The target is a PEP-CTERM sorting domain-containing protein from Coelosphaeriaceae.

Target sequence: MTNLLANFIKYSTIGGATLMCLTLLSQPAQAILVTVNSTQYDVTAFNGNYNDNASKFATPANGGLMPWYGNQTLTEQFALAVYNLTPTNGGLADNNTLGVGPLFARASETFSSDRSSFLLVLTSSISINSVNSGYPVGQVVYYAPYSDSNASYAIATAVPWETDAVSVIGSTFLFAGGVWTKRKLAKPLNKD

Starting minibinder sequence: MKRPYNLLERILYQQLKELFEYYKNGEIDEEVLMEVIDFFYEEFGLEPDTFEEIAEEAREEVEQ

Every structure here is a computed model, and every binding outcome is a prediction rather than a measurement.

## Positions 31 and 42

Would passing over the binder changes glutamate 31 to glutamine and glutamate 42 to leucine mean missing a better design? No, predicted binding is about the same. Gln31 still rests against target Ser113 and adds a hydrogen bond to the target's Ser112 backbone, while position 42 loses only marginal contacts. The starting design remains the baseline.

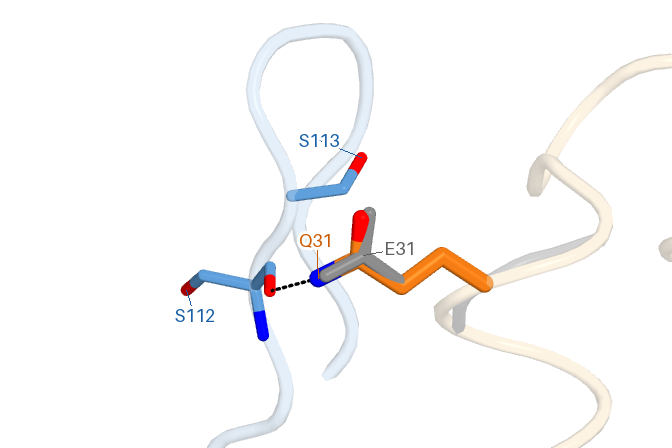
Glutamate 31 to glutamine near target Ser112 and Ser113, with old side chains gray, new ones orange and target residues blue. Dashes in these pictures mark polar contacts in a single prediction; the discussion ignores those that don't recur across predictions.

## Positions 42 and 43

What would you expect from glutamate 42 to aspartate with glutamate 43 to isoleucine? Expect far weaker binding, with no reliable pose. In the baseline, Glu43 lies against target Leu4 and forms a backbone hydrogen bond with target Leu5. Both replacements favor helices less than glutamate does, which may unsettle this end of the second helix.

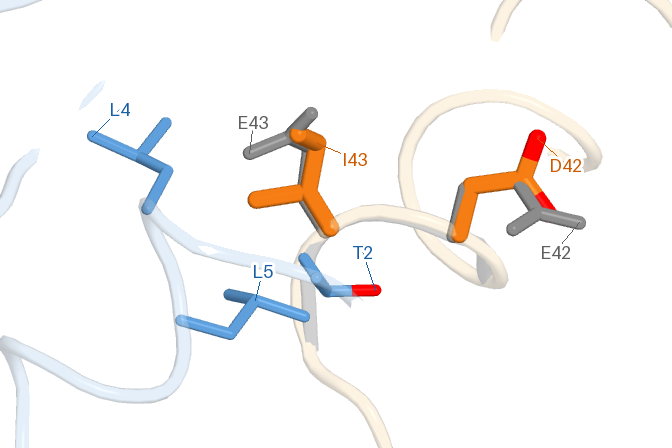
Glutamate 42 to aspartate and glutamate 43 to isoleucine, overlaid near target Thr2, Leu4 and Leu5.

## Positions 39 and 44

What happens with phenylalanine 39 to leucine and phenylalanine 44 to tyrosine? Binding likely stays put, so neither is kept. The smaller Leu39 retains target Phe111, Leu120 and Leu122 but loses target Glu109. As the pose shifts, Tyr44 trades target Leu5 for target Tyr142, Tyr143 and Ala144. Gains and losses may cancel.

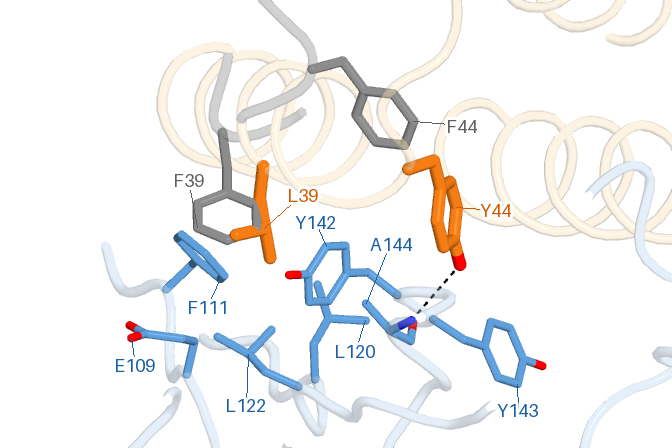
Phenylalanine 39 to leucine and phenylalanine 44 to tyrosine among target Phe111, Leu120, Tyr142 and Tyr143.

## Positions 10 and 36

Is the binder improved by arginine 10 to tyrosine and valine 36 to glutamate? It appears not; predicted binding falls sharply and the placement becomes uncertain. Baseline Arg10 hydrogen bonds to the target's Val131 backbone, and Val36 sits against target Phe111 and Phe118. Burying a charge against those rings is plausibly costly.

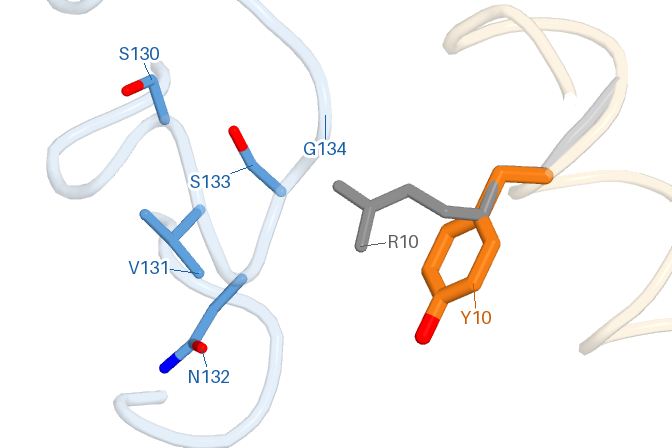
Arginine 10 to tyrosine, overlaid near target Val131 and Asn132.

## Positions 42 and 43 again

Do glutamate 42 to asparagine and glutamate 43 to leucine improve the fit? No, modelled binding is much worse, without a dependable pose. Leucine suits helices, so poor helix formation at 43 cannot be the whole story. Glu42 hardly meets the target and has tolerated one replacement, making the loss of Glu43 the likelier problem.

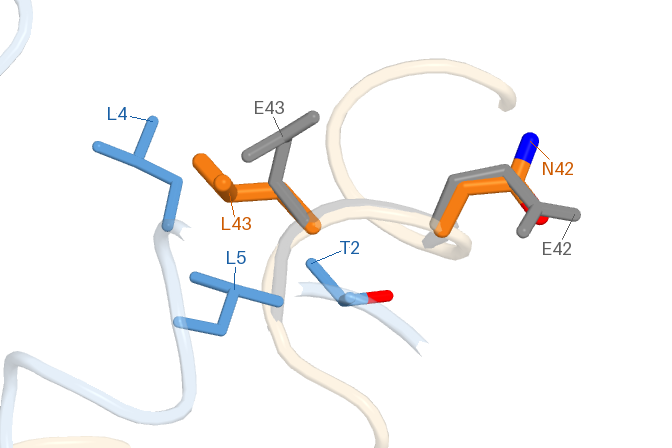
Glutamate 42 to asparagine and glutamate 43 to leucine, overlaid near target Thr2, Leu4 and Leu5.

## Positions 19 and 32

How should leucine 19 to tyrosine with valine 32 to methionine rank? Far below the baseline in predicted binding, with no convincing complex. Leu19 and Val32 both touch target Phe118, and Val32 also fits against target Phe111, Ser112 and Ser116. Two larger side chains may overcrowd this patch.

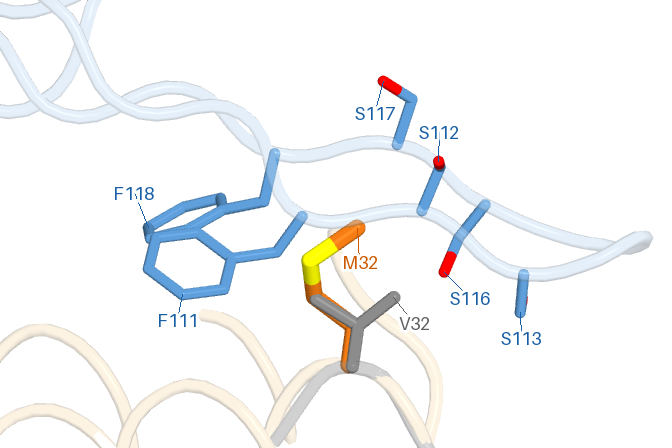
Valine 32 to methionine, overlaid near target Phe111, Ser116 and Phe118.

## Positions 36 and 43

Would skipping valine 36 to lysine with glutamate 43 to histidine cost us a better binder? No, predicted binding collapses and the pose is unresolved. Like glutamate, lysine puts a charge where Val36 meets the target's aromatic rings. Glu43 is also replaced, so either change could be responsible.

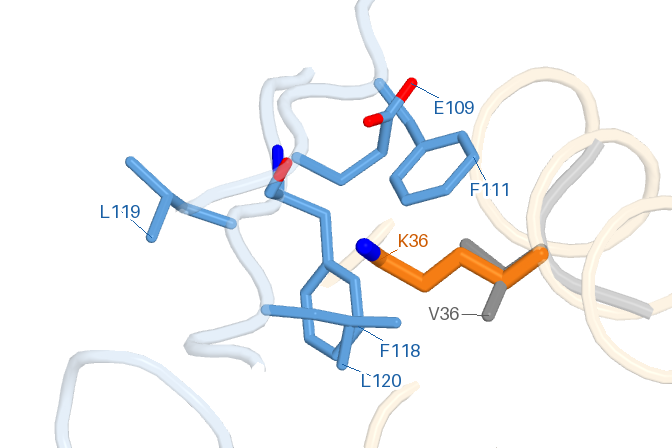
Valine 36 to lysine, overlaid near target Phe111, Phe118 and Leu120.

## Positions 15 and 22

What should we expect from glutamine 15 to asparagine and tyrosine 22 to arginine? Expect roughly unchanged binding, so the baseline stands. Arg22 turns a hydrogen bond with target Asp148 into a salt bridge. The shorter Asn15 loses its hold on target Tyr143 and Ala144, perhaps offsetting that gain.

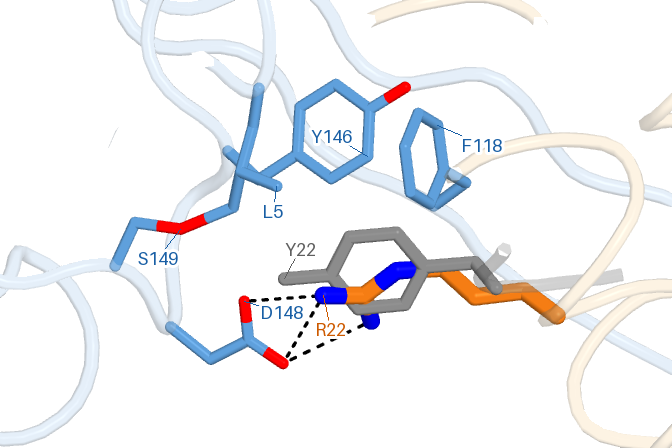
Tyrosine 22 to arginine beside target Phe118, Tyr146 and Asp148.

## Positions 19 and 44

Where does binding go with leucine 19 to tryptophan and phenylalanine 44 to methionine? It likely drops steeply; no trustworthy pose emerges. Tryptophan may be too bulky for Leu19's place between target Phe118 and Tyr146, while methionine removes the ring that touches target Leu5.

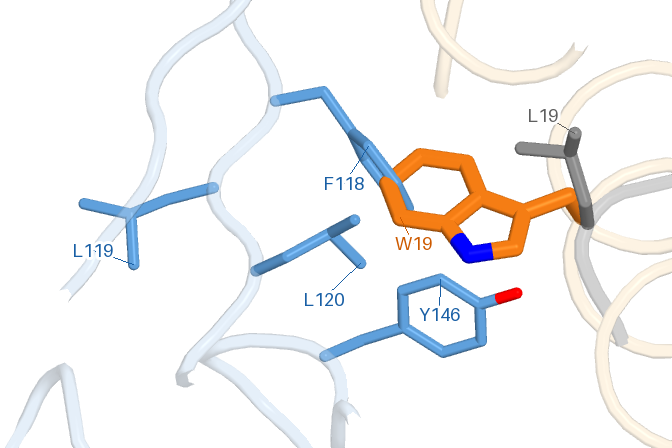
Leucine 19 to tryptophan, overlaid near target Phe118 and Tyr146.

## Positions 8 and 11

Is the design better with leucine 8 to glutamine and isoleucine 11 to leucine? It appears so, by a large predicted margin, and this candidate becomes the baseline. The pose shifts. Position 8 leaves target Ile9 for target Val141 and Tyr142, hydrogen bonding to the latter's backbone, which a leucine side chain cannot do. Position 11 moves from target Tyr135 to target Leu98, Val141 and Tyr143. Together they seem to seat the first helix better.

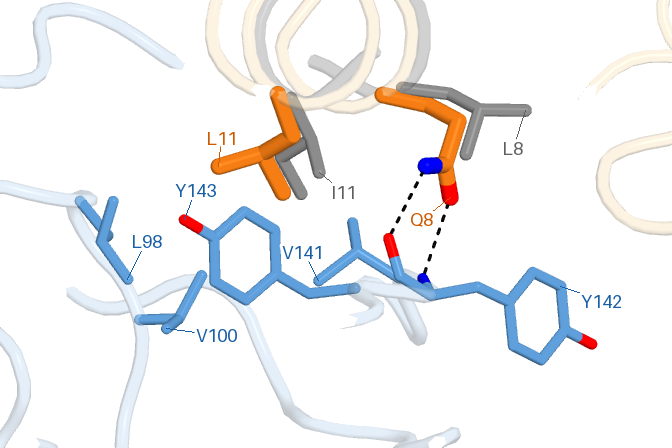
Leucine 8 to glutamine and isoleucine 11 to leucine near target Leu98, Val141 and Tyr142, with the old binder superimposed.

## Positions 14 and 22

Do glutamine 14 to methionine and tyrosine 22 to arginine improve complementarity? Yes, predicted binding improves, and both enter the baseline. Gln14 has no lasting contact, whereas the nonpolar Met14 reaches target Leu98. Arg22 gives up target Phe118 but keeps target Tyr146 and pairs with the negative target Asp148. Either change could supply the gain.

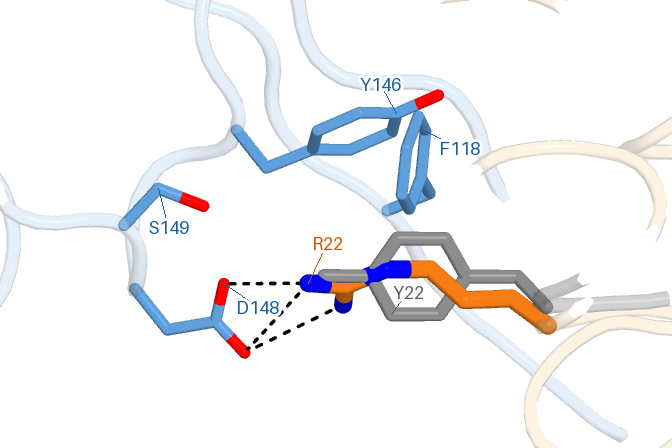
Tyrosine 22 to arginine near target Tyr146 and Asp148.

## Positions 18 and 35

Where does glutamate 18 to tryptophan with glutamate 35 to phenylalanine rank? Far below the baseline in computed binding. Trp18 touches target Tyr146 just as Glu18 does, and Phe35 makes fuller contact with target Phe111. These contacts do not explain the decline.

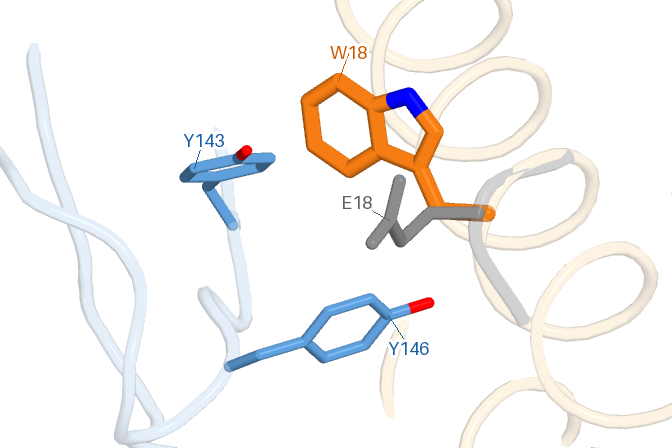
Glutamate 18 to tryptophan near target Tyr143 and Tyr146.

## Positions 19 and 22

Would discarding leucine 19 to lysine with arginine 22 to glutamate mean missing an improvement? No, predicted binding is far weaker, with no settled pose. Glu22 would face target Asp148 with a like charge instead of a salt bridge, and Lys19 would bring charge to the nonpolar target Phe118.

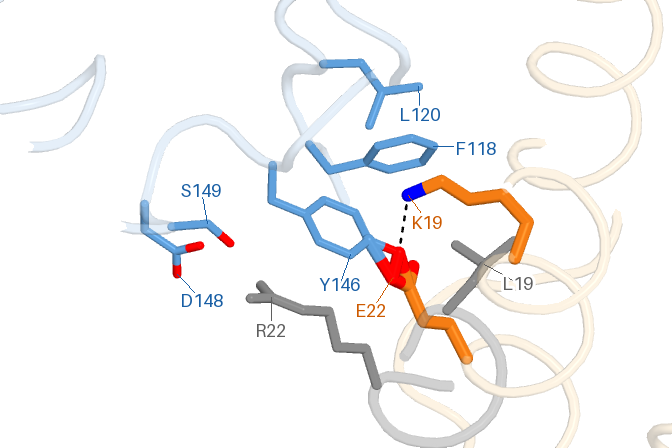
Leucine 19 to lysine and arginine 22 to glutamate near target Phe118 and Asp148.

## Positions 7 and 29

What would leucine 7 to valine and aspartate 29 to glutamate do? Expect similar binding; neither carries forward. Val7 keeps target Ser127, Tyr135 and Val141. Glu29 retains hydrogen bonds to target Ser113 and Ser116, losing a backbone bond but reaching target Arg115. Both conservative changes preserve most contacts.

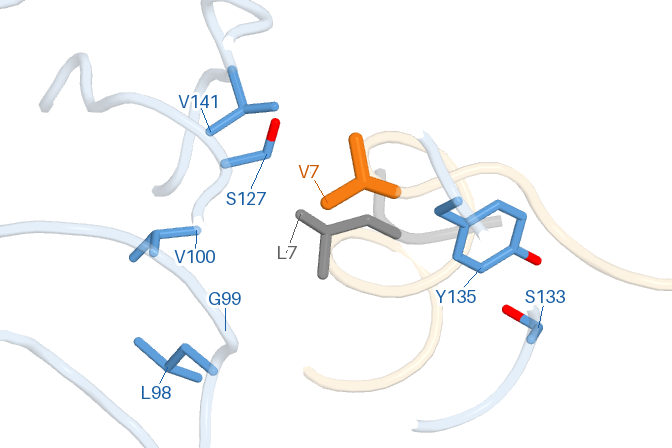
Leucine 7 to valine near target Ser127, Tyr135 and Val141.

## Positions 15 and 22 again

What happens with glutamine 15 to asparagine and arginine 22 to proline? Binding likely falls a long way, and the model cannot place the binder reliably. Asn15 is tolerated in an earlier candidate, so suspicion falls on proline, which disrupts helices and removes the salt bridge to target Asp148.

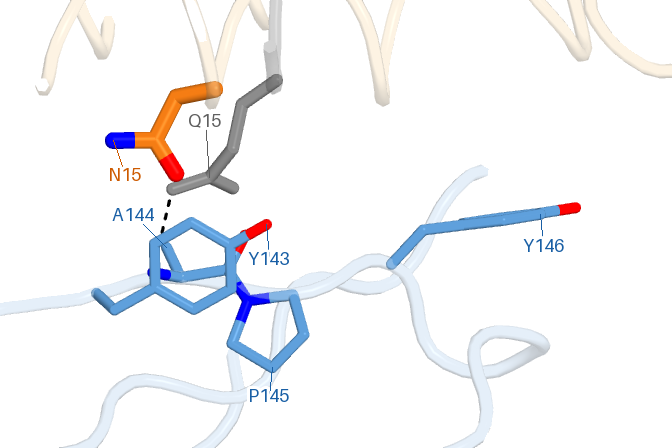
Glutamine 15 to asparagine near target Tyr143, Ala144 and Tyr146.

## Positions 15 and 32

Is the binder improved by glutamine 15 to asparagine and valine 32 to alanine? It appears so; predicted binding rises and both join the baseline. Asn15 keeps target Tyr143 and Ala144 but loses a backbone bond to target Tyr146. Ala32 touches only target Ser113 and Phe118, while binder Leu19 loses its contacts. Binder Asp29 rearranges, gaining hydrogen bonds with target Ser113 and Asp114 that involve backbone atoms. The smaller alanine may let this loop settle closer.

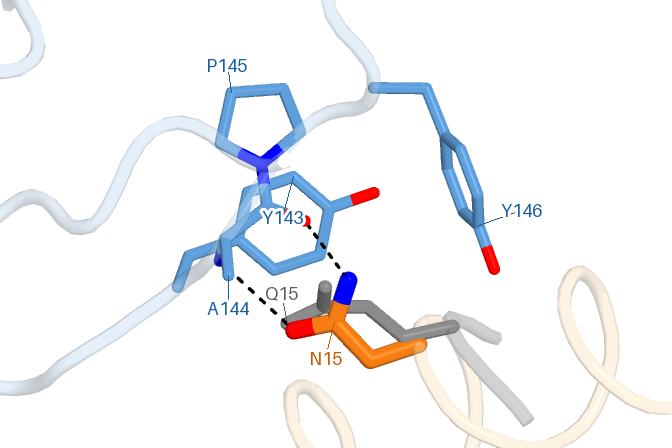
Glutamine 15 to asparagine beside target Tyr143, Ala144 and Pro145.

## Positions 8 and 14

Do glutamine 8 to phenylalanine and methionine 14 to isoleucine make a better fit? No, predicted binding is far worse, and the pose becomes uncertain. Phenylalanine's side chain cannot replace Gln8's hydrogen bond to the target's Tyr142 backbone, and the shorter, branched isoleucine may not reach target Leu98 as Met14 does. Either loss could matter.

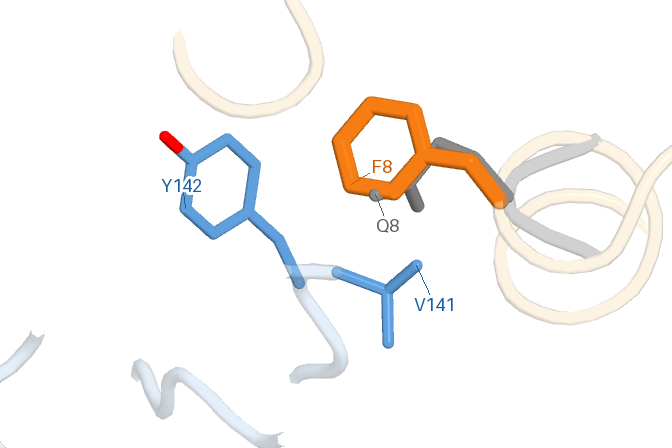
Glutamine 8 to phenylalanine, overlaid near target Val141 and Tyr142.

## Positions 22 and 32

How does arginine 22 to lysine with alanine 32 to valine rank? Below the baseline in predicted binding. Lys22 keeps the salt bridge to target Asp148, and Val32 recovers its broader packing, but binder Asp29 loses its new contacts with target Ser113 and Asp114. This supports alanine at 32, though lysine may contribute to the decline.

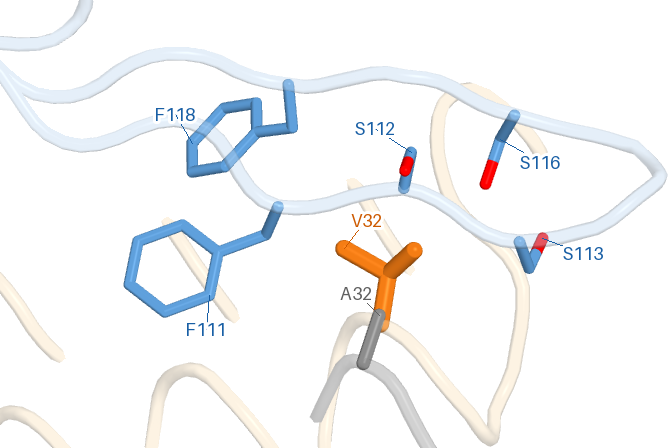
Alanine 32 to valine among target Phe111, Ser112, Ser113, Ser116 and Phe118.

## What the target wants

The best design carries Gln8, Leu11, Met14, Asn15, Arg22 and Ala32, and is predicted to bind far better than the start.

Final sequence: MKRPYNLQERLLYMNLKELFERYKNGEIDEEALMEVIDFFYEEFGLEPDTFEEIAEEAREEVEQ

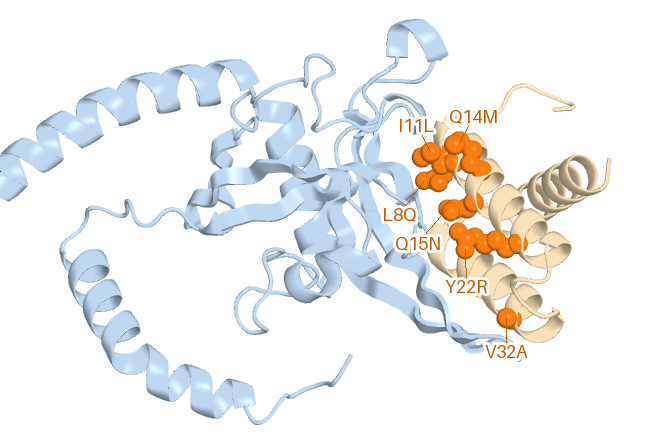
The final complex, with the target pale blue, the binder pale orange and the changed side chains as orange spheres.

On the binder's first helix, the predictions favor nonpolar side chains at 7, 11 and 14 against the target patch around Leu98, Tyr135, Val141 and Tyr143. They favor amides at 8 and 15, which hydrogen bond to the target backbone at Tyr142 and Ala144, and arginine at 22 opposite target Asp148.

In the loop and second helix, they favor an acidic residue at 29 and a small one at 32 near target Ser113. Nonpolar residues at 36, 39 and 40 cover target Phe111, Phe118, Leu120 and Leu122. In the final model, Glu43 forms a salt bridge with target Arg106, and Phe44 rests on target Tyr142, Tyr143 and Ala144.

The predictions argue against charge at 36, bulk or charge at 19, glutamate or proline at 22, large rings at both 18 and 35, and replacing Gln8 or Glu43. Every change is tried in a pair, so each preference for a single position remains an inference.